Biochemist: What are we starting from, and how does it sit?

Structural biologist: A nanobody directed at a DUF402 domain-containing protein from Bacillales, with no reliably placed binding position at the outset. Every structure and outcome here is a computed prediction, and none comes from an assay.

Biochemist: The target sequence is: MLKRKYGSRYDWKRILKRSYVERYIVSPEFEGYVTLFRMHTVSAPLHKTYEGKSVCIADEGFSWMQHFPTGKRYSVTTVFNGDNEIVQWYIDICSENGYCETNGPWMDDMFLDLIVLPTENSGE

The starting nanobody, numbered sequentially along its chain, is: QVQLVESGGGLVQTGGSLRLSCAASGRDFKIIFMGWFRQAPGKEREFVSSILHPLGLTFYANSVKGRFTISRDNAKNTVYLQMNSLKAEDTAVYYCAAFAITRRRRSFSGNRSYWGQGTQVTVSS

Predicted starting complex, target first:
Amino acid sequence: MLKRKYGSRYDWKRILKRSYVERYIVSPEFEGYVTLFRMHTVSAPLHKTYEGKSVCIADEGFSWMQHFPTGKRYSVTTVFNGDNEIVQWYIDICSENGYCETNGPWMDDMFLDLIVLPTENSGE
Amino acid sequence: QVQLVESGGGLVQTGGSLRLSCAASGRDFKIIFMGWFRQAPGKEREFVSSILHPLGLTFYANSVKGRFTISRDNAKNTVYLQMNSLKAEDTAVYYCAAFAITRRRRSFSGNRSYWGQGTQVTVSS
Repeated sequence: MLKRKYGSRYDWKRILKRSYVERYIVSPEFEGYVTLFRMHTVSAPLHKTYEGKSVCIADEGFSWMQHFPTGKRYSVTTVFNGDNEIVQWYIDICSENGYCETNGPWMDDMFLDLIVLPTENSGE
Repeated sequence: QVQLVESGGGLVQTGGSLRLSCAASGRDFKIIFMGWFRQAPGKEREFVSSILHPLGLTFYANSVKGRFTISRDNAKNTVYLQMNSLKAEDTAVYYCAAFAITRRRRSFSGNRSYWGQGTQVTVSS
């Protein structure tokens, strides 16, 4: 079963207070929606474990920048911590991405992904 | 399986420039991400710059923004790192990395990472 994920994450209960912007970008190398979502207040931090390493991917002050390339079958989330340092890249493979006037850019997640970490590569 | 060959390292004076290249070769690979990481003596390996295939999206560590530029030649499966205004703290072994997707069922990731052997960049005053 596919799960539709919106760039706004409007129904994500962990995030209690947020800022959100979206823009459609046209450039020689990219066309699609870009969203930026900043977490001001969260109910609890979110950690993910990759090959034995715990990485915080959502907490107060964090931002998620998401790219939804038009006509492509993937999306990219770049996670920034409160100091605007990159924490990870998360590439979702999707069957489709699109735009909803009410809730903004979305993708239908196939649960196939690539995680890239900028600081250590202990899982090599 | 992917093979990565770095080139372009060397000795340069503070304020100078170098251009690194990383060529990817092999068969049956689908590279989603290519990038540069560096490791100075006694320090952990750190991210420098990356480009996501096929989007062309580029990312930079804060310490190199405005000085380094990553680019690619898709016909040759090659990425370049143009390093300008070099500083002593840029001295490190620079590694090229490529990350490929693998198909997995829900909640399981099997990413394959490929690394070059590294090229030394030394910045002297």

What would you expect G56A, in CDR2, to do to binding?

Structural biologist: Probably nothing; the prediction is about the same. With or without the added methyl group, the nanobody finds no definite position, so there are no contacts to interpret. We keep Gly56.

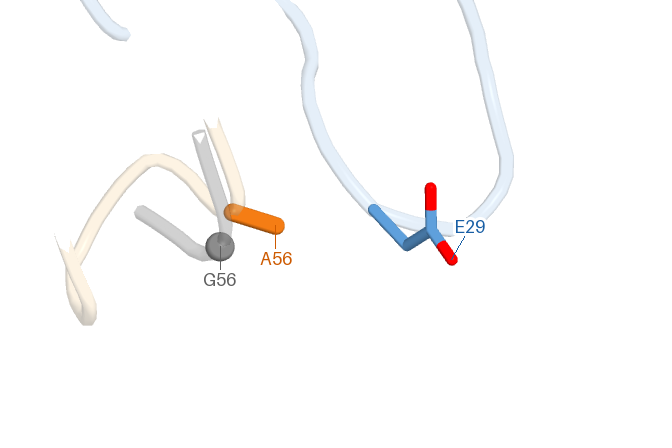
G56A near target Glu29, with the old side chain gray, the new one orange and target residues blue. Dashes in these pictures mark polar contacts in a single prediction; the text goes by what most predictions agree on, which may be fewer bonds.

Biochemist: True or false: I32M in CDR1, F59D in CDR2, and R103V and R106T in CDR3 would together cost binding.

Structural biologist: True, predicted binding falls. The mutations remove positive charge and replace an aromatic ring with an acid, but the placement remains uncertain, so contacts cannot explain the loss. All are dropped.

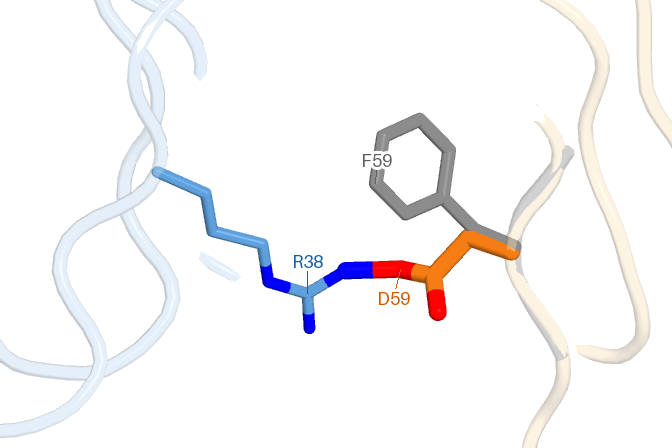
F59D near target Arg38, with the old binder laid onto the new pose.

Biochemist: How would you classify binding after F33M, in CDR1?

Structural biologist: Increased, in the prediction. The nanobody now settles into a defined position, with Met33 against the target's Trp89. Flexible methionine may fit beside that broad ring more easily than rigid phenylalanine. This becomes the best design so far.

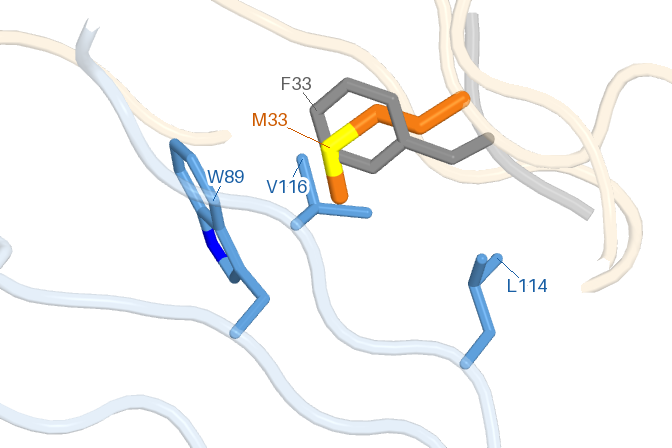
F33M with target Trp89, Leu114 and Val116.

Biochemist: Does adding P54L in CDR2 and G110L in CDR3 gain or lose affinity?

Structural biologist: It gains predicted affinity, and both carry forward. Pro54 only rests on the target's Tyr74, whereas Leu54 also reaches Ile91 and hydrogen-bonds to Tyr74 through its backbone, plausibly helped by the amide hydrogen that proline lacks. Leu110 meets target Leu114, where glycine had no lasting contact. Binder Leu55 picks up target His67, while binder Leu57 leaves Phe30. Either mutation could be responsible.

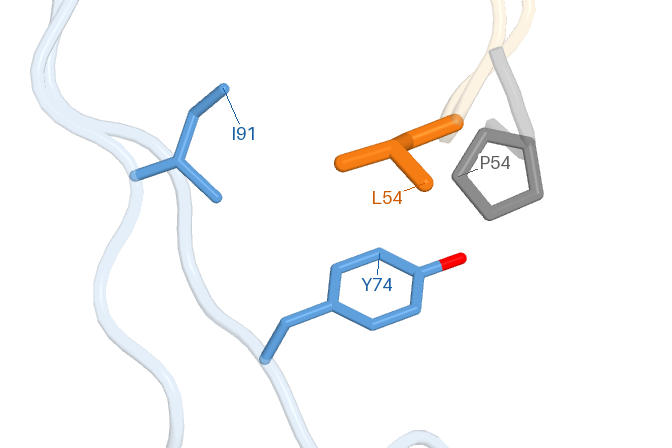
P54L with target Tyr74 and Ile91.

Biochemist: What should I expect from I32L, in CDR1?

Structural biologist: Probably no change in modelled binding. These similarly sized hydrophobic residues both just graze the target's Ile91 and Leu114, so moving the branch point seems to matter little. Ile32 stays.

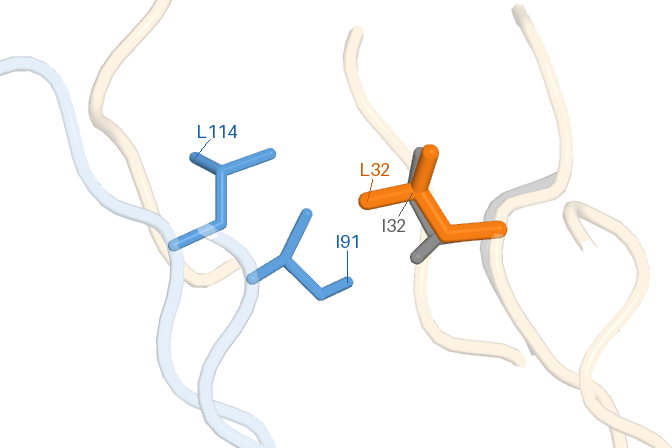
I32L with target Ile91 and Leu114.

Biochemist: Is it true that S113P, in CDR3, would cost binding?

Structural biologist: False; it gains predicted binding and is kept. Serine only brushes the target's Asn121, and proline makes no lasting contact. Nearby, however, binder Leu110 gains target Glu51, and binder Asn111 forms a backbone hydrogen bond with target Ile115. I infer that proline restricts the loop to a shape that presents its neighbours better.

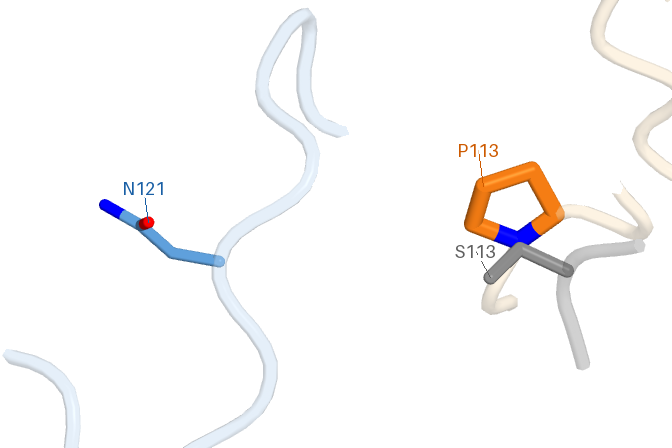
S113P with target Asn121.

Biochemist: With F59W in CDR2 and N111Y in CDR3, is binding increased, decreased or unchanged?

Structural biologist: Sharply decreased in the prediction, so neither is kept. Trp59 covers the same target residues as phenylalanine: Thr78, Ile86 and Trp89. Tyr111 lies against the target's Tyr50, Glu51 and Ile115, but the backbone bond to Ile115 disappears. Binder Leu54 also loses its bond to Tyr74 and its contact with Ile91. The extra bulk may disturb backbone alignment, though we cannot tell which mutation does so.

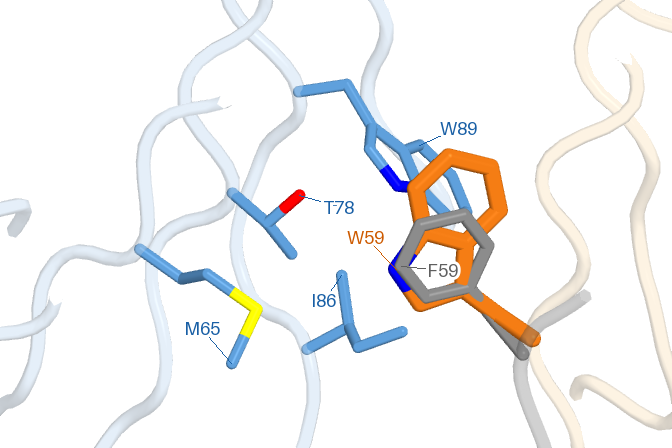
F59W with target Met65, Thr78, Ile86 and Trp89.

Biochemist: How does affinity with F108T, S109T and N111A, all in CDR3, compare with the best design so far?

Structural biologist: It is predicted to rise, and all carry forward. Thr108 meets the target's Ile115, where phenylalanine had no stable partner. Ser109 only skimmed the target, but Thr109 touches Leu114 and forms backbone hydrogen bonds with Asp113 and Ile115. Ala111 retains the backbone bond to Ile115. CDR2 gains some contacts and loses others. Threonine favors extended backbones, so the group may help CDR3 pair with this target strand.

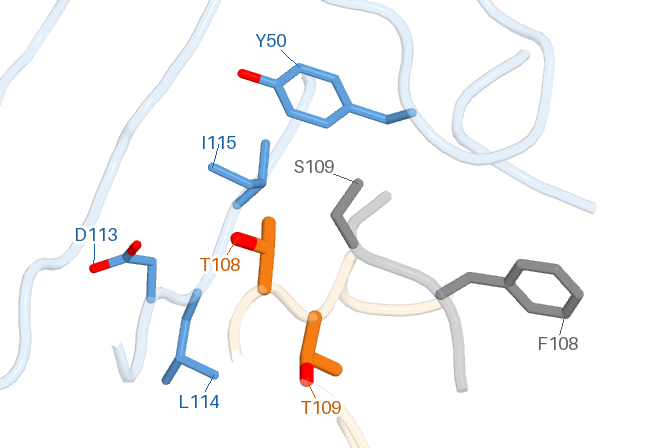
F108T and S109T with target Tyr50, Asp113, Leu114 and Ile115, the old binder laid onto the new pose.

Biochemist: What would you expect from K30S in CDR1, L55G in CDR2, and F99H and S107R in CDR3?

Structural biologist: Probably stronger binding, by the prediction, and we keep them all. His99 preserves phenylalanine's contact with target Val116 and adds a hydrogen bond to the backbone of Leu117. Arg107 keeps serine's backbone bond to target Asp113, and neither residue at binder position 30 engages the target. Gly55 gives up leucine's packing against target Pro69 and Tyr74. Histidine's new bond is a plausible benefit, but this round does not isolate it.

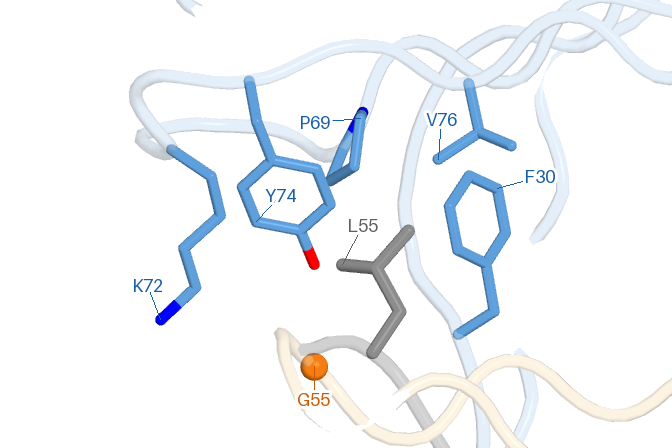
L55G with target Phe30, Pro69, Lys72, Tyr74 and Val76.

Biochemist: True or false: I32Y and M33F in CDR1, with R104E and L110Q in CDR3, would weaken binding.

Structural biologist: True, predicted binding falls steeply, and all are dropped. Leu110 nestles among the target's Tyr50, Glu51, Ile115 and Leu117, whereas polar glutamine only grazes Ile115. Tyr32 trades target Val116 for Ile91, Phe33 adds Val116 to Trp89, and Glu104 loses arginine's faint touch on Leu112. The nanobody shifts, and its His99 and Arg107 lose their hydrogen bonds. Losing leucine's hydrophobic packing may contribute, but the mutations cannot be separated.

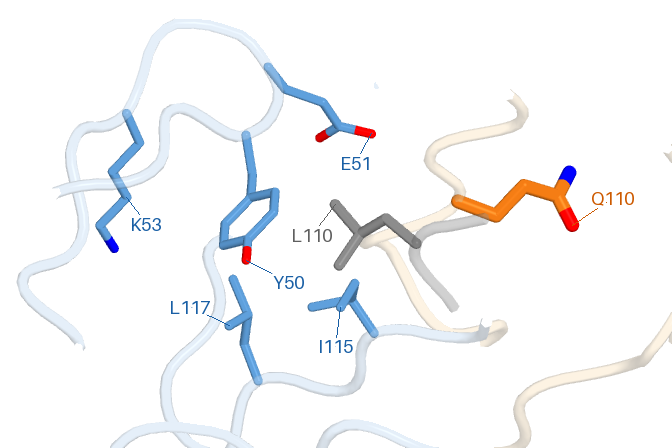
L110Q with target Tyr50, Glu51, Lys53, Ile115 and Leu117.

Biochemist: How would you classify H99R, R107Y, T108Y and A111L together, all in CDR3?

Structural biologist: Greatly decreased binding is predicted, so none is kept. Arg99 preserves histidine's contacts, and Leu111 keeps its backbone bond while adding target Leu114 and Val116. But Tyr107 loses the backbone bond to target Asp113, and Tyr108 loses threonine's contacts with Tyr50 and Ile115. The larger residues, taken together, may fit poorly along the paired strand.

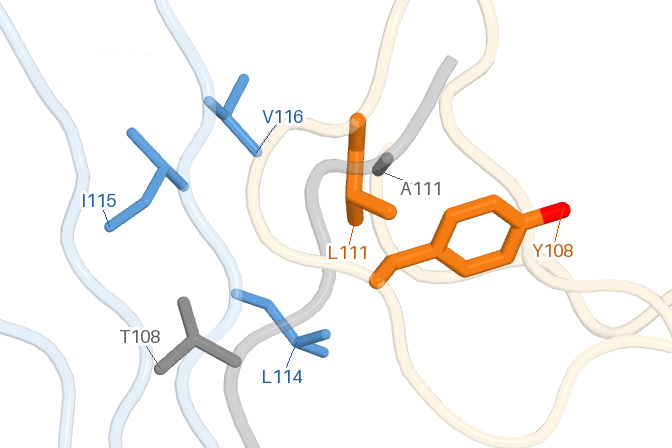
T108Y and A111L with target Leu114, Ile115 and Val116, the old binder laid onto the new pose.

Biochemist: Does I101V, in CDR3, gain or lose affinity?

Structural biologist: Neither; predicted affinity is about the same. The shorter valine loosens the contact with target Leu114. Elsewhere, binder Arg112 gains a salt bridge with target Glu51, and binder Trp115 leaves Glu120. These changes may offset each other. Ile101 stays.

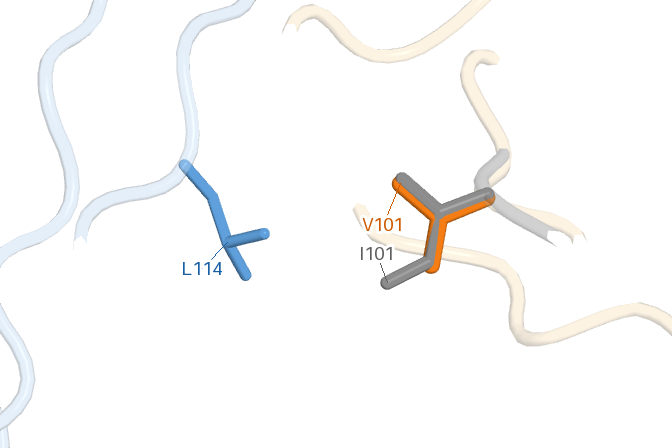
I101V with target Leu114.

Biochemist: What would S50R and L57G, both in CDR2, do to binding?

Structural biologist: Probably weaken it greatly; the prediction is far worse, and both are dropped. Arg50 still touches the target's Trp89, as serine does, but Gly57 abandons leucine's contacts with Phe30, His67 and Val76. The nanobody shifts, and its framework residues Phe37 and Phe47 lose target Pro118 and Ile86, respectively. Both the missing hydrophobic side chain and arginine's bulk could contribute.

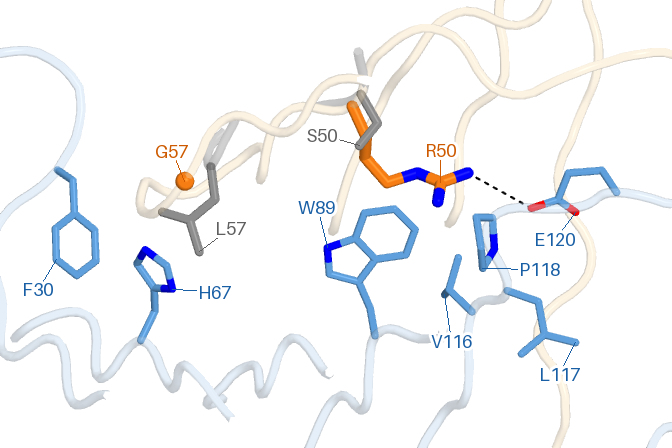
S50R and L57G with target Phe30, His67, Trp89, Val116 and neighbouring residues.

Biochemist: Would F59L alone, in CDR2, cost binding?

Structural biologist: Yes, a large loss is predicted, so Phe59 stays. Leucine still touches the target's Trp89, while binder Leu52 gains Tyr74 and binder Trp115 loses Glu120. Those contacts hardly explain so large a drop. Phenylalanine's flat ring may fit against Trp89 in a way that a branched side chain cannot.

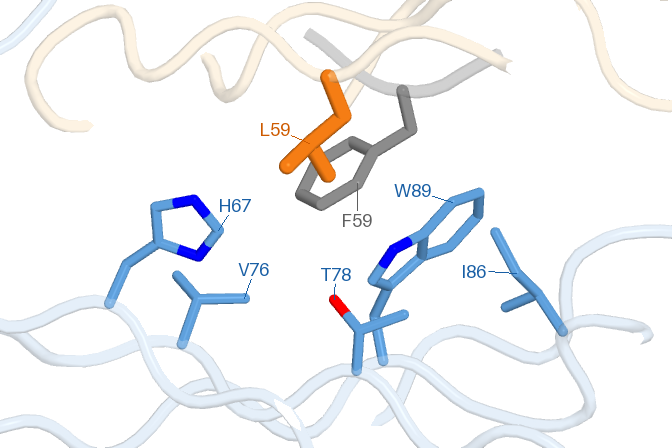
F59L with target His67, Val76, Thr78, Ile86 and Trp89.

Biochemist: With F59W in CDR2, plus H99V and R104Y in CDR3, does binding increase, decrease or hold?

Structural biologist: It decreases steeply in the prediction, and none is kept. Beyond target Trp89, Trp59 adds Val76, Ile86 and a hydrogen bond to Thr78. Tyr104 reaches target Ile93, where arginine only brushed Leu112. But Val99 keeps only Val116, since its side chain cannot hydrogen-bond to Leu117, and binder Arg107 loses its bond to Asp113. Extra packing may not compensate for those bonds. Tryptophan again comes with other mutations, so its own effect is unresolved.

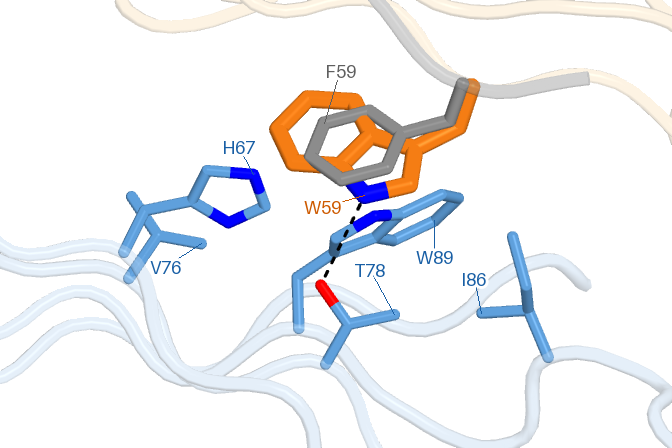
F59W with target His67, Val76, Thr78, Ile86 and Trp89.

Biochemist: Does L57T, in CDR2, gain or lose affinity against the best design so far?

Structural biologist: It loses predicted affinity, so Leu57 stays. Threonine keeps the target's His67 and hydrogen-bonds to Tyr74, but no longer reaches Phe30 or Val76. As with glycine, the likely problem is that a smaller residue leaves this hydrophobic patch uncovered.

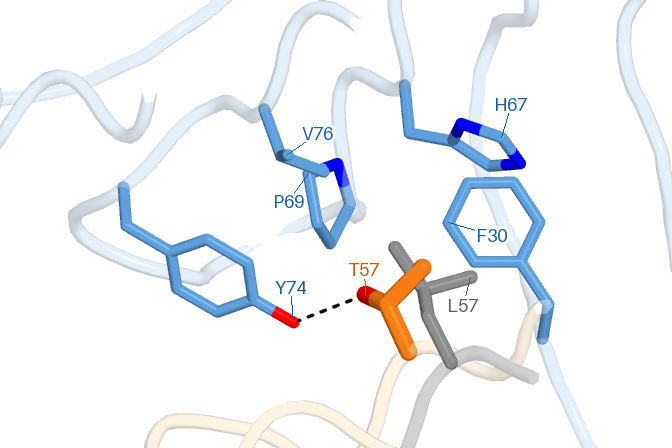
L57T with target Phe30, His67, Pro69, Tyr74 and Val76.

Biochemist: Which design is best overall?

Structural biologist: The one from round nine, carrying K30S, F33M, P54L, L55G, F99H, S107R, F108T, S109T, G110L, N111A and S113P. Its predicted binding is far better than the start's, and its interface is modelled with confidence.

Its sequence is: QVQLVESGGGLVQTGGSLRLSCAASGRDFSIIMMGWFRQAPGKEREFVSSILHLGGLTFYANSVKGRFTISRDNAKNTVYLQMNSLKAEDTAVYYCAAHAITRRRRRTTLARPYWGQGTQVTVSS

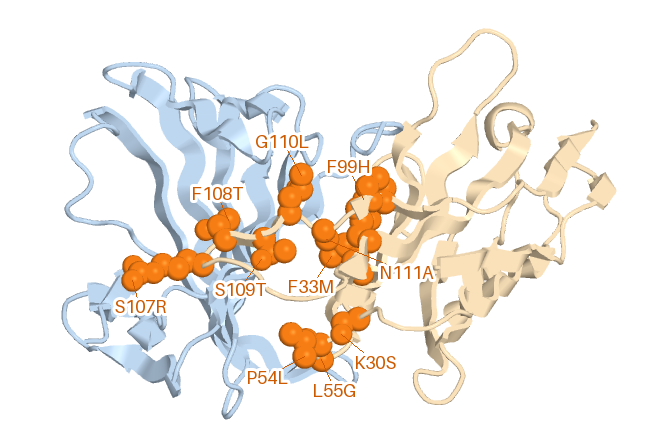
The final complex, target pale blue and binder pale orange, with side chains that differ from the start as orange spheres.

Biochemist: So what does this target want from a binder?

Structural biologist: The predictions favor backbone pairing flanked by well-fitted hydrophobic side chains. Binder residues 107, 109 and 111 hydrogen-bond to the target's backbone at Asp113 and Ile115. That arrangement goes with compact residues at 108, 109 and 111, leucine at 110 against target Tyr50 and Leu117, and proline at 113. Binder position 99 appears to suit a side chain that can both touch Val116 and hydrogen-bond to Leu117, as histidine does.

Around the target's Trp89, the predictions favor flexible methionine at binder position 33 and phenylalanine at 59, supported by framework Phe47. Binder Leu57 covers target Phe30, His67 and Val76, and binder Leu54 holds Tyr74.

They disfavor shrinking Leu57 or replacing Phe59 with leucine. With less certainty, because the mutations came in groups, they also disfavor bulky residues at 108 and 111, glutamine at 110, arginine at 50, and added packing that comes at the expense of hydrogen bonds to the target's backbone.